Side-chain substitutions in a minibinder against a Clostridium response regulator

The target was a LytR/AlgR family response regulator transcription factor from Clostridium.

Target sequence: MGYNKFKFAICDDSKKDRKYLIKLIYEYLDQNNLYGEIDEFESGKDLLKSNFEQYSIIFLDIYMDNIDGIEVAKRLKNSGNNINIVFTTISDDFAAESYDVEALYYMIKPINNKKLFLLLDKFFYLYYSVRFITIKIGRMETYIALDDIIFVESSGKKSIIHTKKGIIESSTSFSKMNEMLSKPDFIKPIRYAIVSVREIVNIPTNVILMSDGTEIPISRNERSNMKKAFCDYKWKKMRELMAVK

Starting binder sequence: SEGDLELDPDFAVEKARDLAENSPDIEEAKRLIRFAIRILERQNEDGELDEYIEEAKEILRSLQ

Structure prediction before any mutation:
Amino acid sequence: MGYNKFKFAICDDSKKDRKYLIKLIYEYLDQNNLYGEIDEFESGKDLLKSNFEQYSIIFLDIYMDNIDGIEVAKRLKNSGNNINIVFTTISDDFAAESYDVEALYYMIKPINNKKLFLLLDKFFYLYYSVRFITIKIGRMETYIALDDIIFVESSGKKSIIHTKKGIIESSTSFSKMNEMLSKPDFIKPIRYAIVSVREIVNIPTNVILMSDGTEIPISRNERSNMKKAFCDYKWKKMRELMAVK
Amino acid sequence: SEGDLELDPDFAVEKARDLAENSPDIEEAKRLIRFAIRILERQNEDGELDEYIEEAKEILRSLQ
């Protein structure tokens, strides 16, 4: 049973607006047999002092008395990884500064329950589309998101996993990693390395440039496969971007 | 627009099929497919997505 407890933050200086949004989020969670908790913040200052990386979504009012929501969002994004922000606002006008913050969505007050539920459907669709694998660190098992993996290299009986959040030495063998990290999302340019296609920046000649700056050589017999996989992925990514817009 | 969320129907069906065949957690696969179907139904102007939606529903039924 894959029971997950989700946490949401609502930052809005209006108690009435917070209570209304809380009611709608709980209605959604109940309808979908999901479990979650909602923390309220009256000010961006209090939100910024919190353990805000724990939140699945932060609903953030743009127009607050003490500090505007765009500035709060910039600080959240600068201080944490993968912060999902949904702006709420009484107006459909957008400040130019809002383009510097990659918000998940913008919602006009009063909150339309159908639009909120569609937003949550999309959020959970993306959440459940992310695959995790189990790896061993010493005797402990832990989960790592496939989207965080840049590449994996063999190291004796162990694997060195290069992630967006750091390097992990895992007692999970390279052979086992290869079984878990499957095509088309992961490919093996050389027998000692598995790369995430999503994290390839470019393939200038016979090396792969990864998003962390690492260059990985390509064996002669894999060159054509690597270029094809990279081109196919870029096309898939472009389709996804057009579908969101 | 106000950030309406759209889902690529080809991607959604391919993902649903992959999960139905390969996912170790059938309940999570079913949940994802249900979310996809609801999103596609919202997007379905003039029935343009009918075949995609029906295919996703068939995949979901195969898991029940």

All structures were computer models, and their effects on binding were predicted rather than measured.

(1) When it came to E2N/E28K/F35K, predicted binding got worse. In the parent, E2 in the N-terminal loop formed a salt bridge with target K115. On helix 2, E28 lay against target Y128 and F35 against D121, F124, Y125 and Y128. The variant could not be placed reliably. Losing the salt bridge and bringing a charge to a largely aromatic patch were both plausible costs.

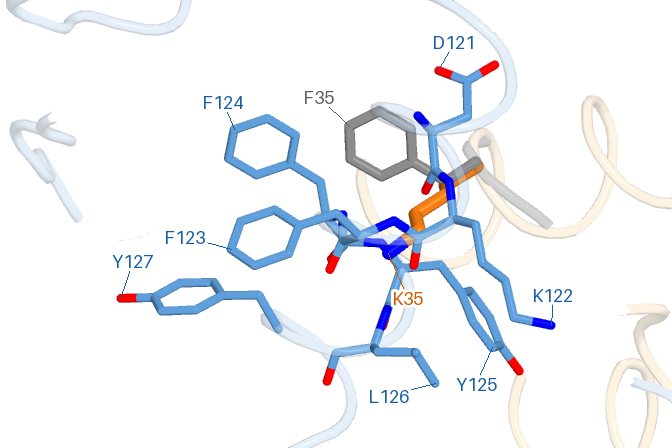
F35K overlaid on the parent's pose near target D121, F124 and Y125, with the old side chain gray, the new one orange and target residues blue. These views use one predicted model apiece and draw its polar contacts as dashes; a bond that most other predictions lack is treated as absent in the text.

(2) What happened to predicted binding with E6F/R38W was that it went down. Loop residue E6 had hydrogen-bonded to target K122 through the backbone, while R38 on helix 2 made a hydrogen bond to target N32 and a salt bridge with D121. No dependable pose emerged, but tryptophan could not have supplied that pairing of charges.

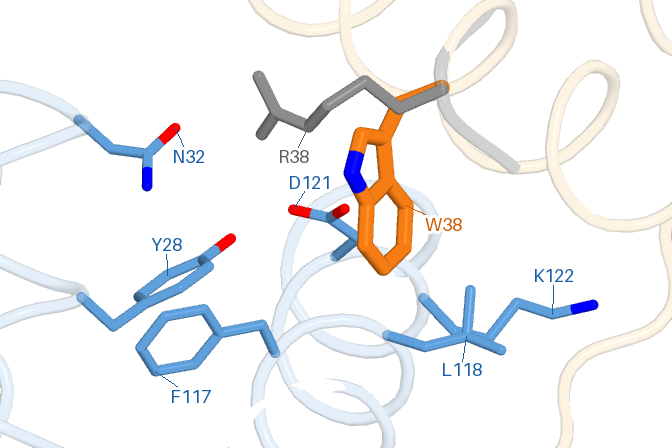
R38W overlaid on the parent's pose near target N32 and D121.

(3) The binder was modified through F11W/A36W, and its predicted affinity fell. F11 on helix 1 had rested against target E240, and A36 on helix 2 against Y125. The variant's position was uncertain, although a large ring may well have crowded the space where alanine had fitted.

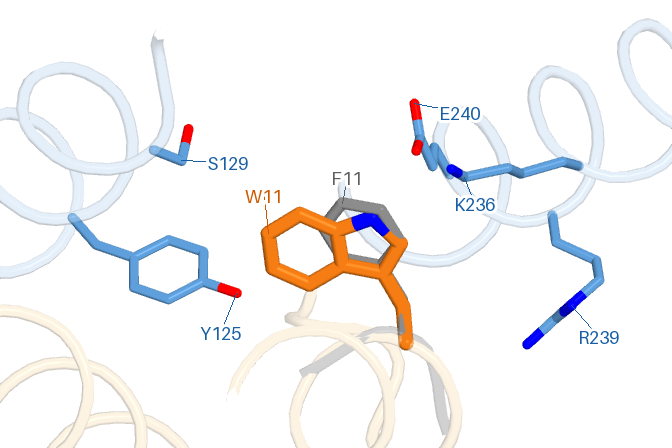
F11W overlaid on the parent's pose near target S129 and E240.

(4) With L5D/D25E/R31K in place, the binder roughly matched the parent in predicted binding and was not kept. Loop position 5 exchanged packing against target Y105 and K122 for a backbone hydrogen bond to K122. E25, at a previously unengaged loop position, grazed target K165. On helix 2, K31 still touched target Y128 but lacked arginine's hydrogen bond to it and contact with L34. The pose shifted, bringing binder L19 against target F132 and binder E28 near the like-charged D147. Gains and losses may have cancelled.

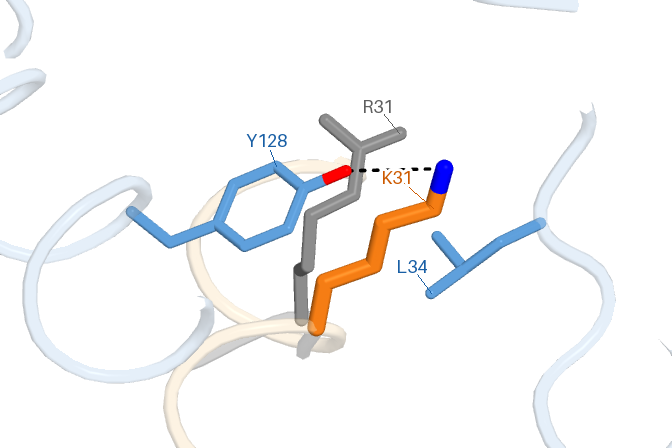
R31K near target L34 and Y128, with the parent overlaid on the new pose.

(5) As for E2W/D4W/R38S, binding was predicted to get worse, and the modelled pose was unreliable. Loop residue D4 had had no steady partner, but the other substitutions removed the salt bridges from binder E2 to target K115 and from binder R38 to target D121. The added aromatic bulk apparently did not compensate.

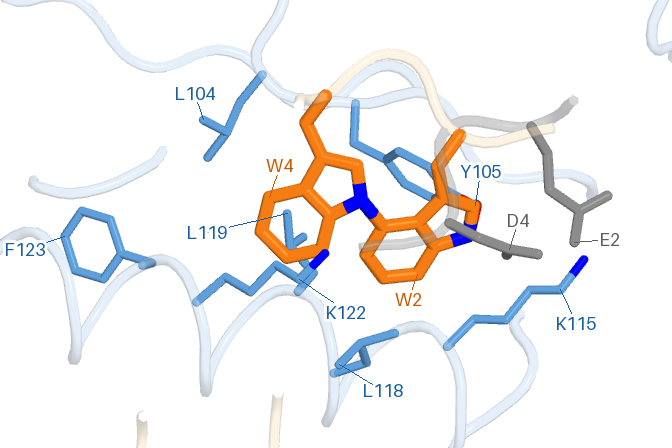
E2W/D4W near target Y105, K115 and K122.

(6) Under E6L/E28M, predicted binding went up, and this design became the parent. L6 kept the backbone hydrogen bond to target K122, which did not require a particular side chain. Where E28 had touched only target Y128, M28 also reached R131 and F132. A flexible, nonpolar side chain probably suited these rings better than a carboxylate, although neither substitution was tested alone.

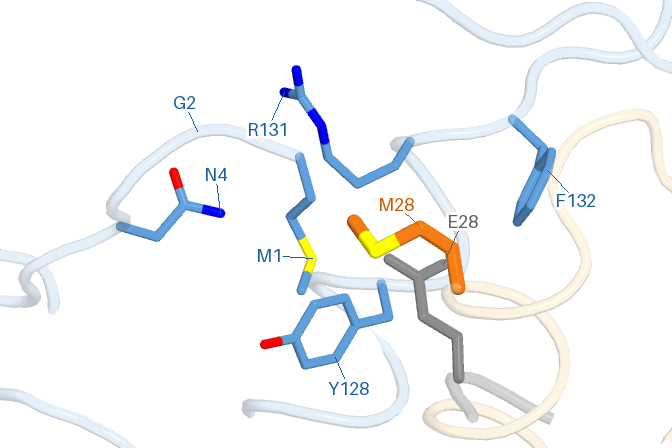
E28M near target Y128, R131 and F132.

(7) Through M28E/R31E/F35M, all on helix 2, the binder's predicted affinity fell. E28 hydrogen-bonded to target N4 and Y128 but lost R131 and F132. E31 left target Y128 for N32 and N33, while M35 gave up Y125 and Y128, kept D121 and F124, and gained N32. In the shifted pose, binder F11 reached target L126, but binder I39 lost target Y125. The new polar contacts seemed not to repay the lost packing.

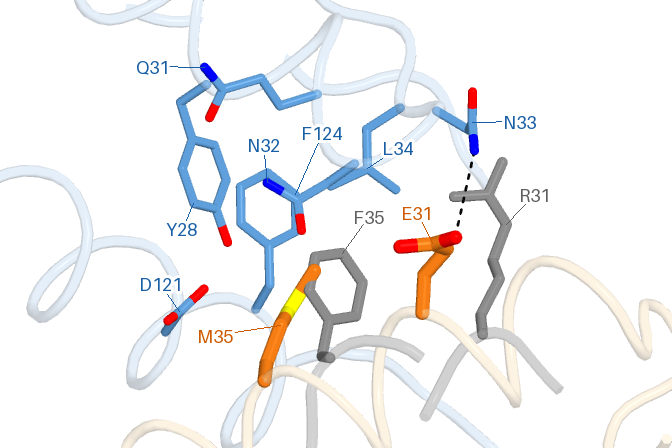
R31E/F35M near target N32, N33, D121 and F124.

(8) With D4S/F35T in place, the binder was predicted to underperform the parent. S4 preserved the backbone hydrogen bond that D4 made to target K122 in this parent. T35, however, touched only target D121, losing F124, Y125 and Y128. The pose moved, giving helix 1 new contacts with target Y125 and L126 while helix 2 lost others. Short, branched threonine probably could not reach the aromatic patch.

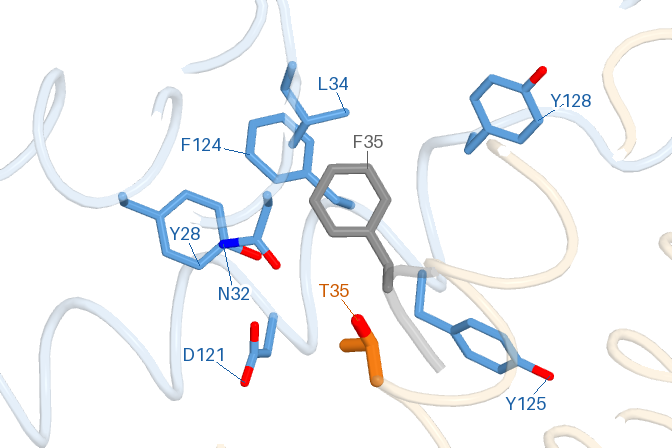
F35T near target D121, F124, Y125 and Y128.

(9) When it came to E2Q/L6E/R38Q, predicted binding got far worse, with no trustworthy pose. In the parent, E2 only brushed target Y105 and K115, and L6 bonded to K122 through the backbone. The clearest chemical loss was at R38, since glutamine could hydrogen-bond but could not form the salt bridge with target D121. Like the earlier replacements of R38, though, this one came with other changes.

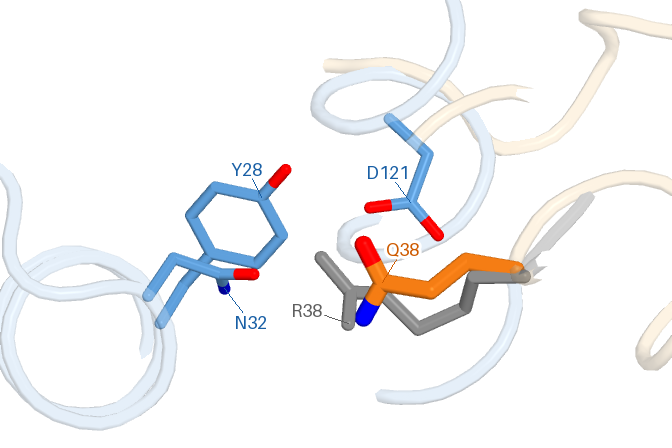
R38Q overlaid on the parent's pose near target Y28, N32 and D121.

(10) What happened to predicted binding with L7Y/N22S was that it dropped sharply. Loop residue L7 had leaned on target Y125, whereas N22 on helix 1 had scarcely met Y143. The variant could not be positioned with confidence. Tyrosine may have been too large or polar for the leucine's site, but this remained conjecture.

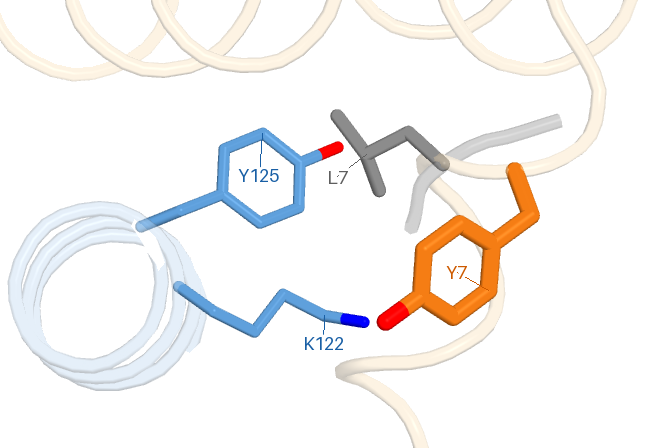
L7Y overlaid on the parent's pose near target K122 and Y125.

(11) The binder was modified through G3K/R34E/F35M, and its predicted affinity rose, making this the new parent. Neither loop position 3 nor helix 2 position 34 touched the target steadily, before or after. M35 lay against target N32, D121 and F124, releasing Y125 and Y128. As the pose shifted, binder D4, L5 and F11 gained target Y105, K115 and L126, respectively, while R31, R38 and I39 lost some packing. Methionine may have allowed a better seating, but it had made the same contacts in design 7, so the accompanying substitutions evidently mattered.

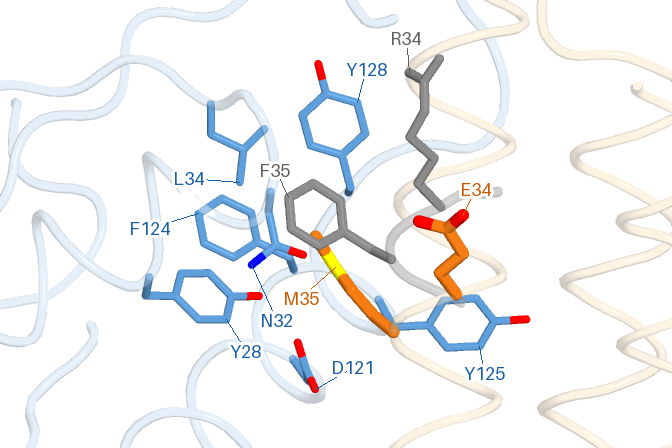
R34E/F35M near target N32, D121 and F124.

(12) With F11Q/M28E in place, the binder fell far short of the parent in predicted binding. Q11 lost phenylalanine's contact with target L126, and E28 kept target Y128 but lost L34. The pose shifted, costing binder D4, L5 and A12 their contacts with target Y105, K115 and Y125, despite gains at K122 and L118. Polar groups had replaced nonpolar ones facing target leucines, probably weakening both sites.

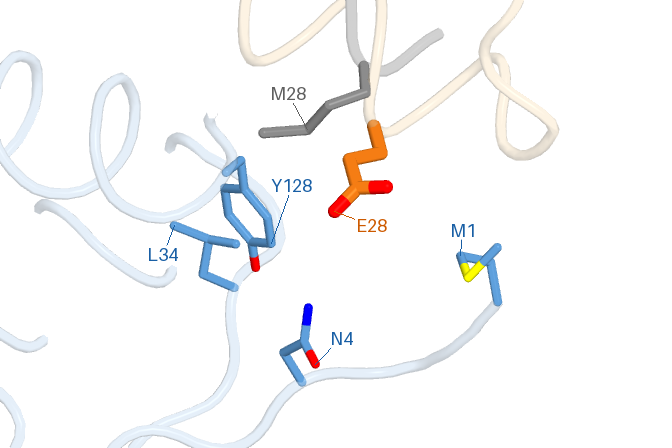
M28E near target L34 and Y128.

(13) As for D18R/R31D/R42W, predicted binding got worse. Position 18 on helix 1 remained unengaged, and W42 on helix 2 met target L118 as arginine had. R31 had hydrogen-bonded to the backbone of target N32 and N33, whereas D31 only skimmed N32. Aspartate, short and unable to donate those bonds, was the likeliest cause. Binder L5 also lost target K115, and binder M28 lost target L34.

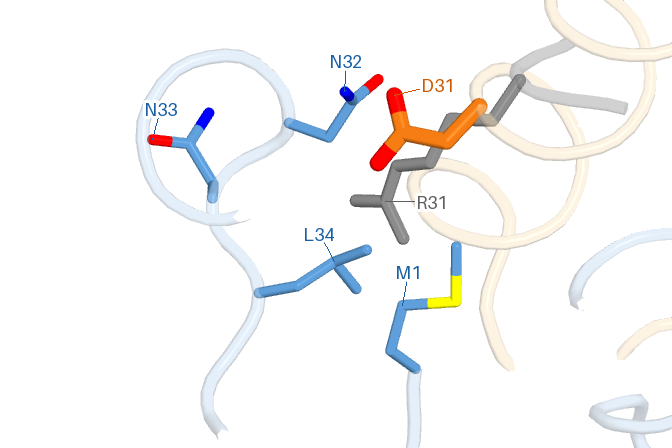
R31D near target N32 and N33.

(14) Under E41K/R42F/L49I, predicted binding went up greatly, and the design became the parent. Position 41 on helix 2 and position 49 on helix 3 made no steady target contact with either side chain. F42 took over arginine's contact with target L118, while binder L7 gained target K122 and binder D8 gained A243. Phenylalanine plausibly suited a leucine flanked by lysines better than a positive charge did. Still, its effect was not isolated, and tryptophan here had not rescued design 13.

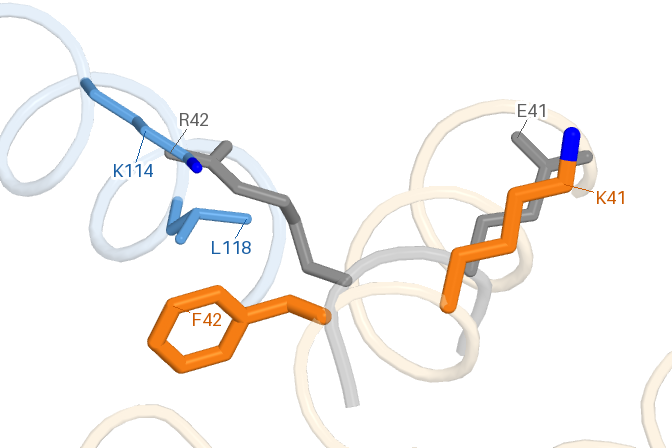
E41K/R42F near target K114 and L118.

(15) Through L5W/D8L/F42M, the binder's predicted affinity fell steeply, and no reliable pose was found. In the parent's loop, L5 had nestled among target Y105, K115, L118 and L119, and D8 had touched A243. F42 had covered target L118. Tryptophan may have overfilled the L5 site, though the other substitutions could also have contributed.

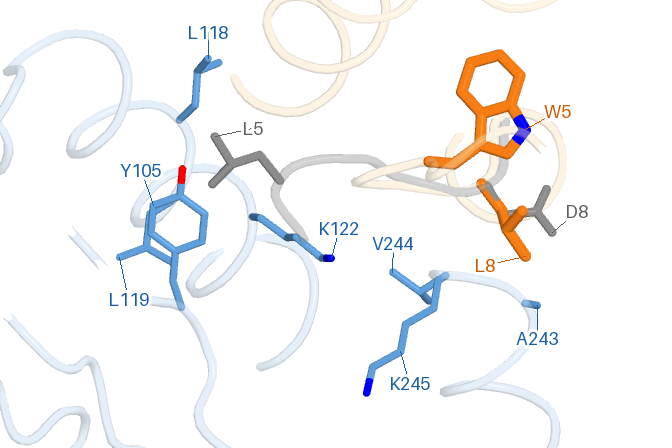
L5W/D8L overlaid on the parent's pose near target Y105, L118, L119 and A243.

Design 14 was the best overall, with a confidently modelled interface and far better predicted binding than the start. It carried E6L/E28M, G3K/R34E/F35M and E41K/R42F/L49I.

Final binder sequence: SEKDLLLDPDFAVEKARDLAENSPDIEMAKRLIEMAIRILKFQNEDGEIDEYIEEAKEILRSLQ

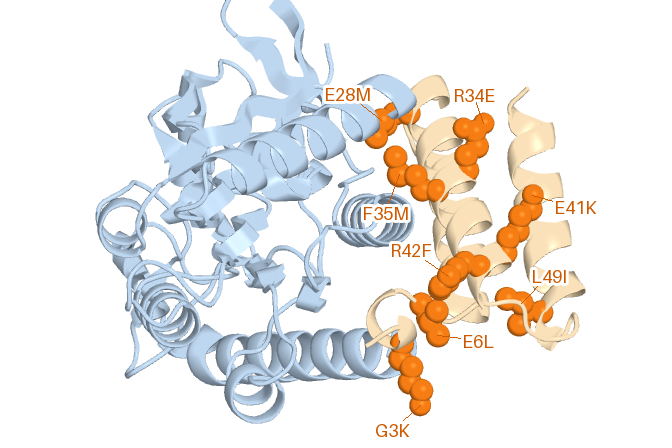
The final complex, with the target pale blue, the binder pale orange and side chains differing from the start as orange spheres.

The predictions favored a binder that covered the target helix from K114 to L126 with nonpolar side chains of suitable size, although no substitution was tested singly. These were leucine at binder position 5 against target Y105, L118 and L119, leucine at 7 and phenylalanine at 11 against L126, and phenylalanine at 42 against L118. Methionine was favored at 28, beside target L34 and Y128, and at 35, beside F124. Binder L32 and the small A36 met target Y125, while I39 met D121 and K122.

The favored polar anchors were binder R38 with target N32 and D121, binder R31 with the backbone of N32, and binder E2 with K115. Backbone hydrogen bonds also tied binder positions 4 and 6 to target K122, and 12 and 16 to Y125. The predictions argued against designs that replaced R38, put acids at 28 or 31, placed polar residues at 11 or 35, or introduced larger aromatics at 5, 7 or 36.